Nanobody design against the DNA translocase FtsK

Target, FtsK from Pseudomonadota (possibly a single domain): APGESSGEADPMYDQAVAIVLQHRKASISLVQRHLRIGYNRAARLLEQMEKSGLVGALAANEDLSRFIL

Starting nanobody: QVQLQESGGGLVQPGGSLRLSCAASGDISNSLFLGWYRQSPGKQRELVATILINGRIVHVYSVKGRFTISRENAKNAWYLQMNSLKPEDTGVYYCHAMFLTGAESWGQGTQVTVSS

This is the structural model for those sequences.
Amino acid sequence: APGESSGEADPMYDQAVAIVLQHRKASISLVQRHLRIGYNRAARLLEQMEKSGLVGALAANEDLSRFIL
Amino acid sequence: QVQLQESGGGLVQPGGSLRLSCAASGDISNSLFLGWYRQSPGKQRELVATILINGRIVHVYSVKGRFTISRENAKNAWYLQMNSLKPEDTGVYYCHAMFLTGAESWGQGTQVTVSS
């Protein structure tokens, strides 16, 4: 039925995940630009990704040679 | 490390269908993402569709309604059913997995060519 809860819990979260995966970058400004949302909402979406382990998994794949020592 | 192998690519006419399969060498139950990417000539590799850990499916807009991603955990496999294929769908399709540990695996790619 129209307007019912059809199991779509957070379409912004899924879209934010797609953006982060496409660009391989967990960035608030990237999510803001692509979703056209404010800072606080983008930050909350990234916080949800961090709690799910997504951000940590992406960071773990970075080469340590990119750090300036 | 889990190894991935794609199959099911080929040459097809516009409007046709193909089903891609990704076979993993190990358990996929702990995945964050199981997905498909593609790379067209002269372009960057781009996401096509992915299954998230909570079971939610994300398709990019250009394939929504035409492509369907699915998984079979018992077989350590996931699939991309591609219908209503268009010439712009031509490219190398890669399966992709990212796990809770941070481990990431890519297949070697399978060619899909849509040509009249």

The site is mostly helical, spanning target residues Y13 to R24 and S52 to L64, with R24 and G53 in loops. Nanobody positions are numbered sequentially along the chain. All structures and binding effects here are computed predictions, not experimental measurements.

The first variant mutates L to R at position 52 in CDR2 and M to F at position 98 in CDR3. Per the model, the pair probably impairs recognition of the target. Neither this variant nor the starting design docks convincingly, so contacts cannot explain the drop. The starting design remains the running best.

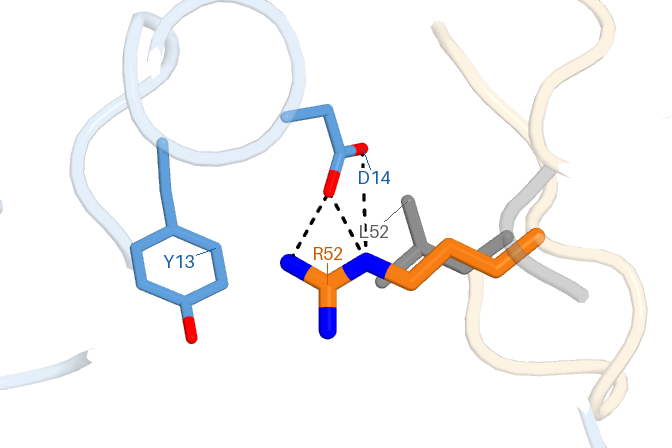
L to R at position 52 near target Y13 and D14, with the old binder overlaid on the new pose, the old side chain gray, the new one orange and target residues blue. In every panel, a dashed line is a polar contact in that particular model; the discussion ignores those that don't recur across predictions.

With V to T at position 58 in CDR2, predicted binding underperforms the running best. Threonine adds polarity at similar size, but with no reliable pose the cause is unclear. The mutation is dropped.

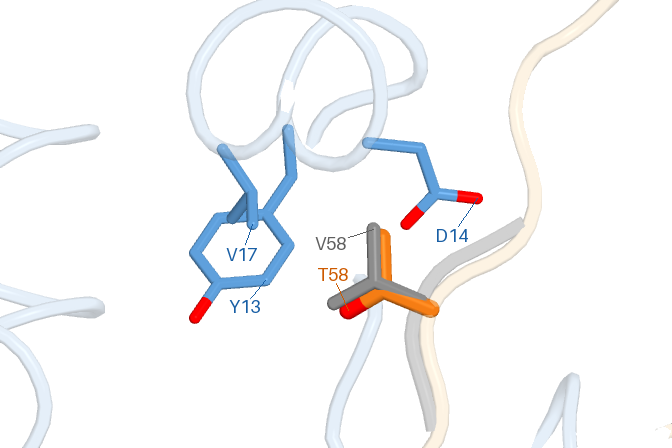
V to T at position 58 near target Y13, D14 and V17, with the old binder overlaid on the new pose.

The mutation F to W at position 33 in CDR1 roughly matches the running best in the prediction. The larger ring still leaves the pose uncertain, and F33 stays.

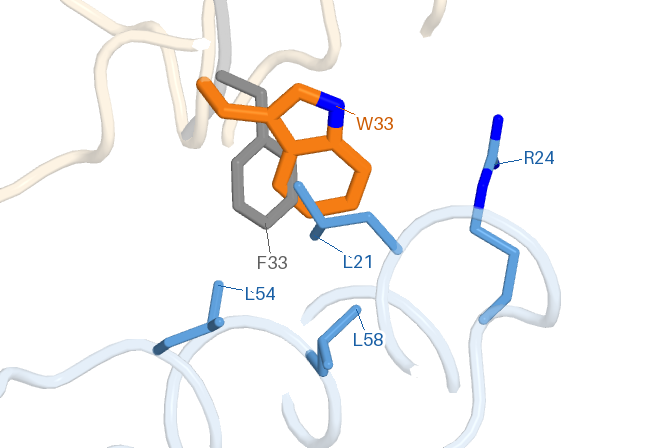
F to W at position 33 near target L21, R24 and L54, with the old binder overlaid on the new pose.

If you mutate R to W at position 56 in CDR2, predicted binding goes down. A positive charge gives way to a bulky ring, with no dependable contacts to interpret. R56 stays.

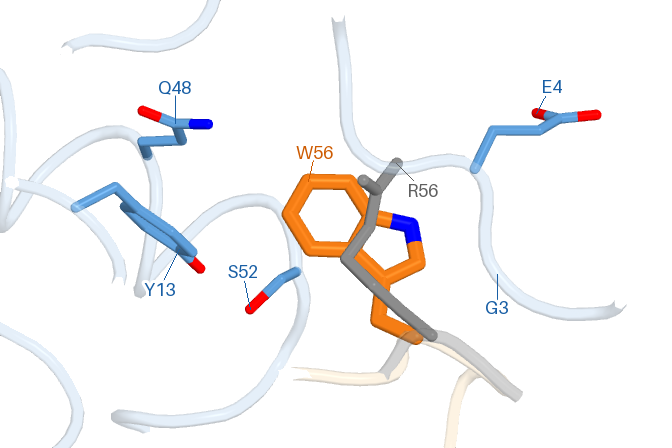
R to W at position 56 near target Y13, Q48 and S52, with the old binder overlaid on the new pose.

Per the model, F to Y at position 33 together with N to D at position 54 in CDR2 probably enhances recognition. A well-defined pose appears, with the binder's Y33 against target L21 and L54, a hydrophobic surface suited to an aromatic ring. D54 makes no lasting contact, so the tyrosine is the likelier contributor, though it is not tested alone. Both enter the running best.

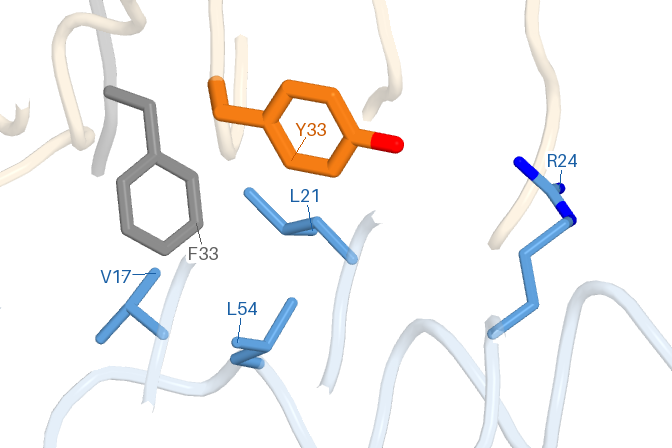
F to Y at position 33 near target V17, L21, R24 and L54.

With R to K at position 56 and E to V at position 104 in CDR3, predicted binding falls far below the running best. The binder's R56 lies against target Y13, and its E104 forms a salt bridge with target R24. Lysine lacks arginine's flat guanidinium group, and valine cannot pair with a charge, so either could explain why the pose becomes uncertain. Neither is kept.

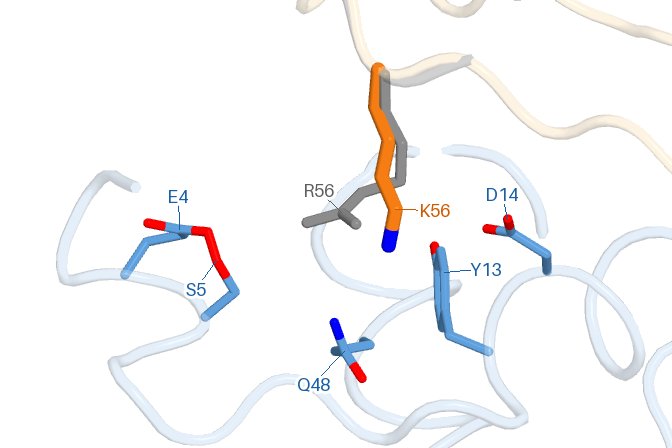
R to K at position 56 near target Y13 and D14, with the variant overlaid on the earlier pose.

On its own, R to Q at position 56 is predicted to underperform the running best. The model no longer settles on a pose, which suggests that a shorter, neutral side chain cannot replace arginine against target Y13. R56 stays.

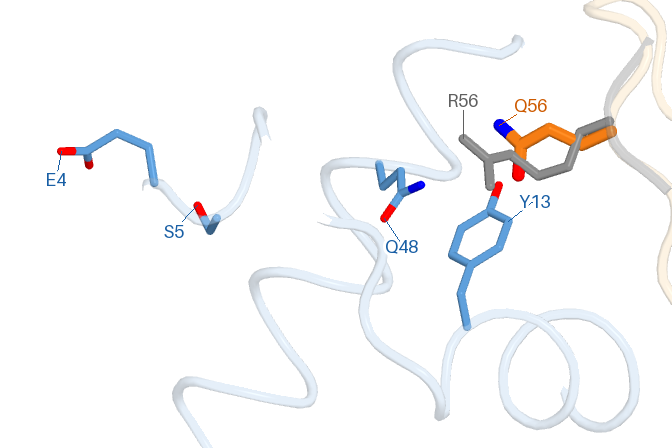
R to Q at position 56 near target E4, S5, Y13 and Q48.

If you mutate L to A at position 32 in CDR1, predicted binding goes up sharply. The leucine presses on target G53, L54 and A57, whereas alanine only grazes G53 and A57. Elsewhere, the binder's L52 gains contact with target L54, while its M98 loses target A57. Removing bulk may let the loops seat better against this helix. A32 joins the running best.

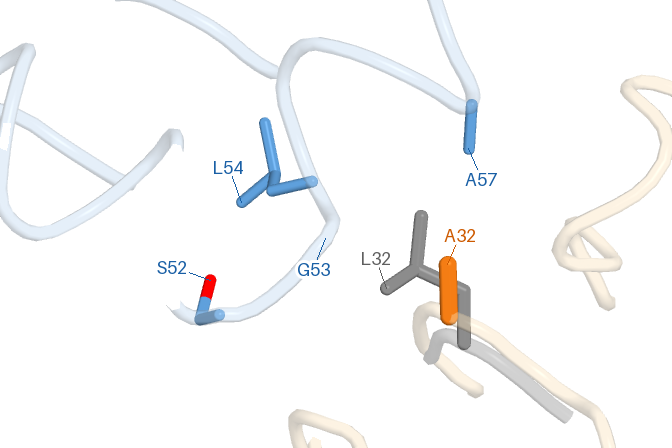
L to A at position 32 near target S52, G53, L54 and A57.

The next variant combines Y to K at position 33, I to Y at position 57, H to R at position 96 and T to E at position 101. Per the model, it probably impairs recognition severely, and no reliable pose remains. The binder's I57 only brushes target D14, as H96 does R24 and T101 does A60 and L64. Replacing Y33 with a charge beside target L21 and L54 is a plausible cause, as is repulsion between the new R96 and target R24. The set is dropped.

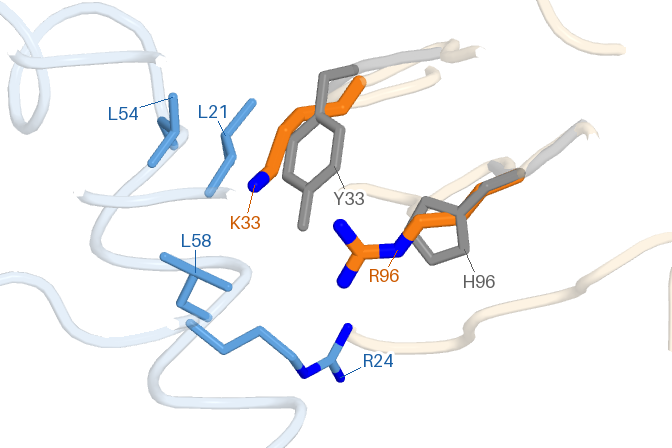
Y to K at position 33 and H to R at position 96 near target L21, R24 and L54, with the variant overlaid on the earlier pose.

With L to I at position 34, I to G at position 53, V to I at position 58 and L to G at position 100, predicted binding outperforms the running best. Contacts change little. Binder position 34 stays clear of the target, 53 still grazes target S52, and 100 skims target A57 and A60, now with G56 in place of G53. The binder's I58 meets target D14 and V17 as valine did, perhaps more snugly. No single mutation can be credited, and all are carried forward.

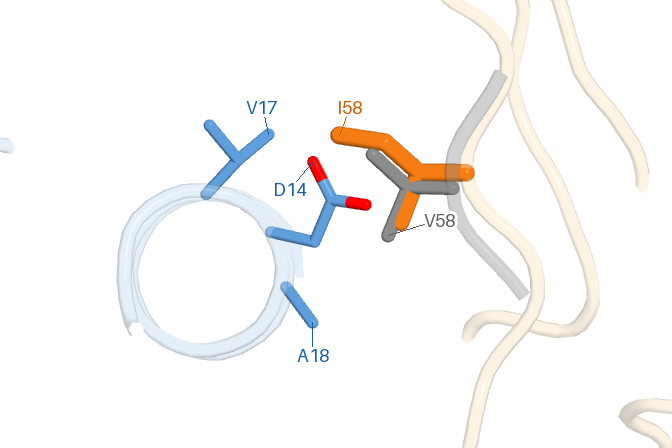
V to I at position 58 near target D14, V17 and A18.

The set Y to K at position 33, L to P at position 52, G to K at position 53 and G to Q at position 100 stands far below the running best in the prediction. The binder's Y33 rests on target L21 and L54 and its L52 on target V17 and S52, while the glycines make only light contact. Losing those hydrophobic side chains may be what unsettles the pose, and proline could also distort CDR2. None is kept.

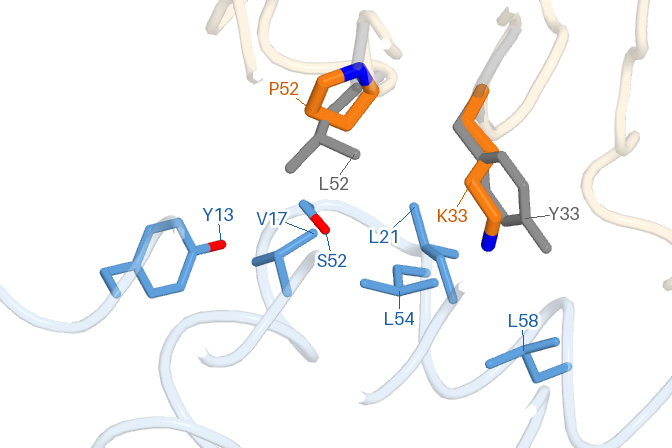
Y to K at position 33 and L to P at position 52 near target V17, L21, S52 and L54, with the variant overlaid on the earlier pose.

If you mutate D back to N at position 54, predicted binding stays about the same. Aspartate now rests against target S52, and asparagine merely brushes it, so the charge seems dispensable. D54 stays.

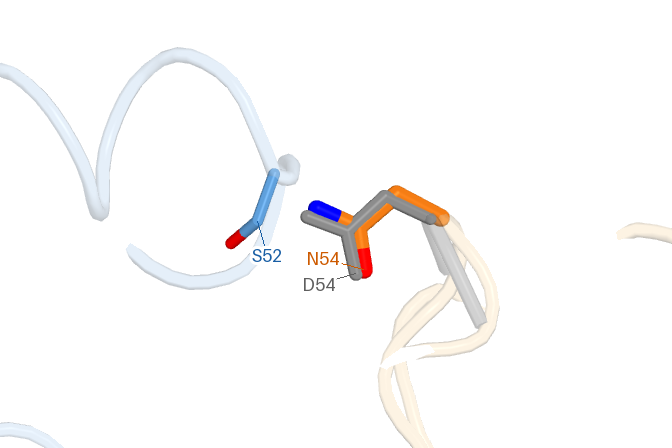
D to N at position 54 near target S52.

Per the model, R to W at position 56 with G to M at position 102 in CDR3 probably impairs recognition severely, leaving the pose uncertain. In the running best, R56 both lies against target Y13 and forms a salt bridge with target D14, which tryptophan cannot do. The binder's G102 makes a backbone hydrogen bond to target N61, where a side chain might interfere. Both mutations are dropped.

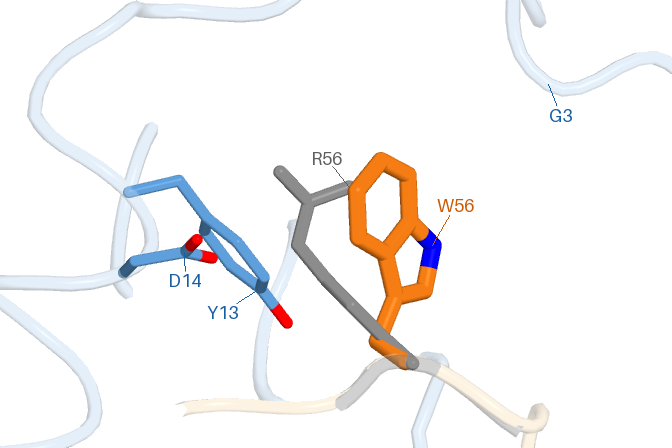
R to W at position 56 near target Y13 and D14, with the variant overlaid on the earlier pose.

With Y to M at position 33, R to K at position 56, G to N at position 102 and E to I at position 104, predicted binding falls far short of the running best. Each replaced residue holds an interface contact, including E104, which now hydrogen-bonds to target N61 as well as pairing with target R24. No convincing pose survives, and the blame cannot be divided. The set is dropped.

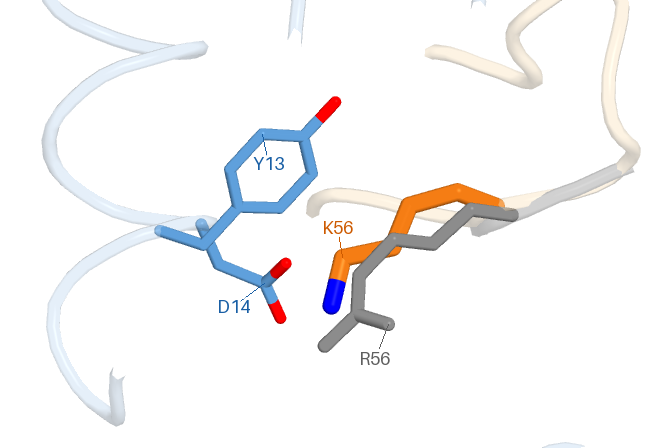
R to K at position 56 near target Y13 and D14, with the variant overlaid on the earlier pose.

The pair A to L at position 32 and D to N at position 54 is predicted to underperform the running best. Leucine presses on target G53 and L54, where alanine only skims S52, G53 and A57, and asparagine loses the contact with target S52. Since the asparagine alone makes little difference, the leucine's bulk is the likely cause, despite its closer contact. Neither is kept.

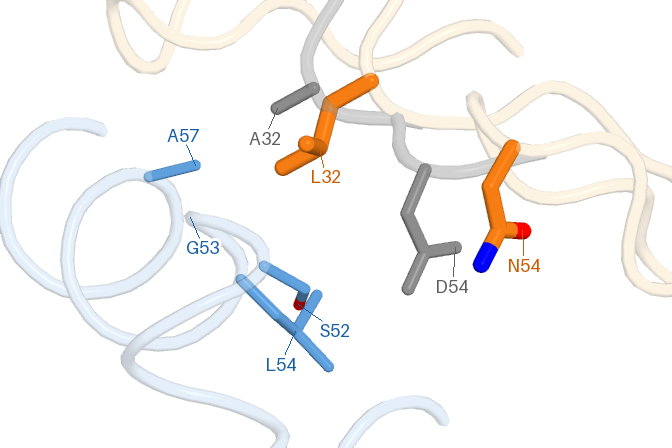
A to L at position 32 and D to N at position 54 near target S52, G53, L54 and A57.

If you mutate G to M at position 100, predicted binding stays roughly level. Both residues only graze target A57 and A60, with methionine brushing G53 instead of G56, so there seems to be room for either. G100 stays.

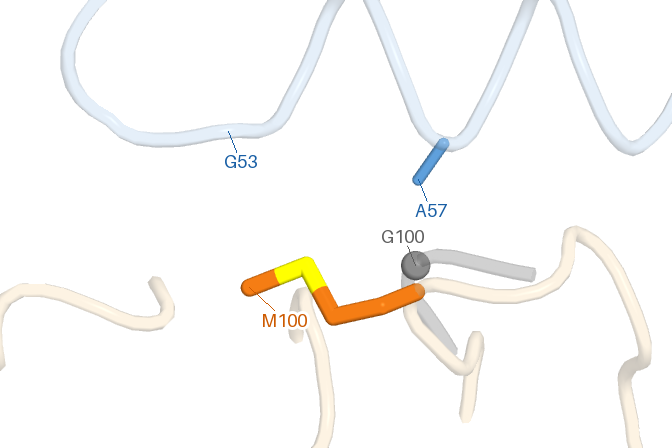
G to M at position 100 near target G53 and A57.

The best design overall carries A32, Y33, I34, G53, D54, I58 and G100. It is predicted to bind far better than the start, with a confidently modelled interface.

Final nanobody: QVQLQESGGGLVQPGGSLRLSCAASGDISNSAYIGWYRQSPGKQRELVATILGDGRIIHVYSVKGRFTISRENAKNAWYLQMNSLKPEDTGVYYCHAMFGTGAESWGQGTQVTVSS

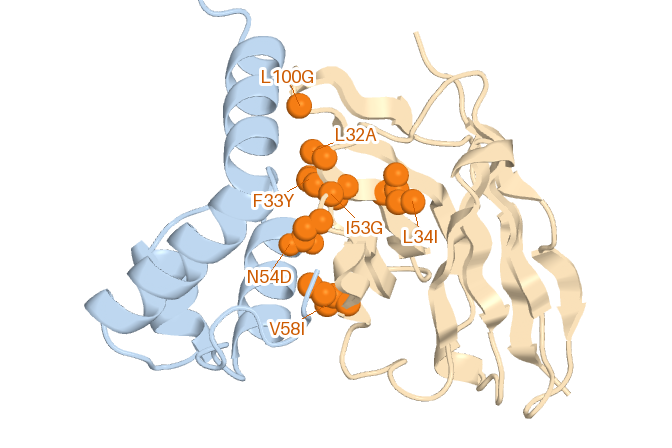
The final complex, with the target pale blue, the binder pale orange and side chains that differ from the start as orange spheres.

The predictions favor a binder that covers this target's hydrophobic patch and pairs with the charges around it. Binder Y33 covers target L21 and L54, L52 and I58 meet target V17, and M98 lies against target A57 and N61. The framework contributes too, although these positions are never varied: L47 contacts target A18 and L21, T50 contacts L21, and R45 and L47 make backbone hydrogen bonds to target Q22.

They also favor arginine at binder position 56 for target Y13 and D14, and a small side chain at 32, the clearest single gain. Glutamate at 104 for target R24 and N61, and glycine at 102 for N61, look worth keeping, though they are only changed alongside other residues. Position 54 accepts D or N, and position 100 accepts G or M. The predictions argue against bulk at 32 and against replacing R56, and, less directly, against lysine at 33, proline at 52 and a hydrophobic residue at 104.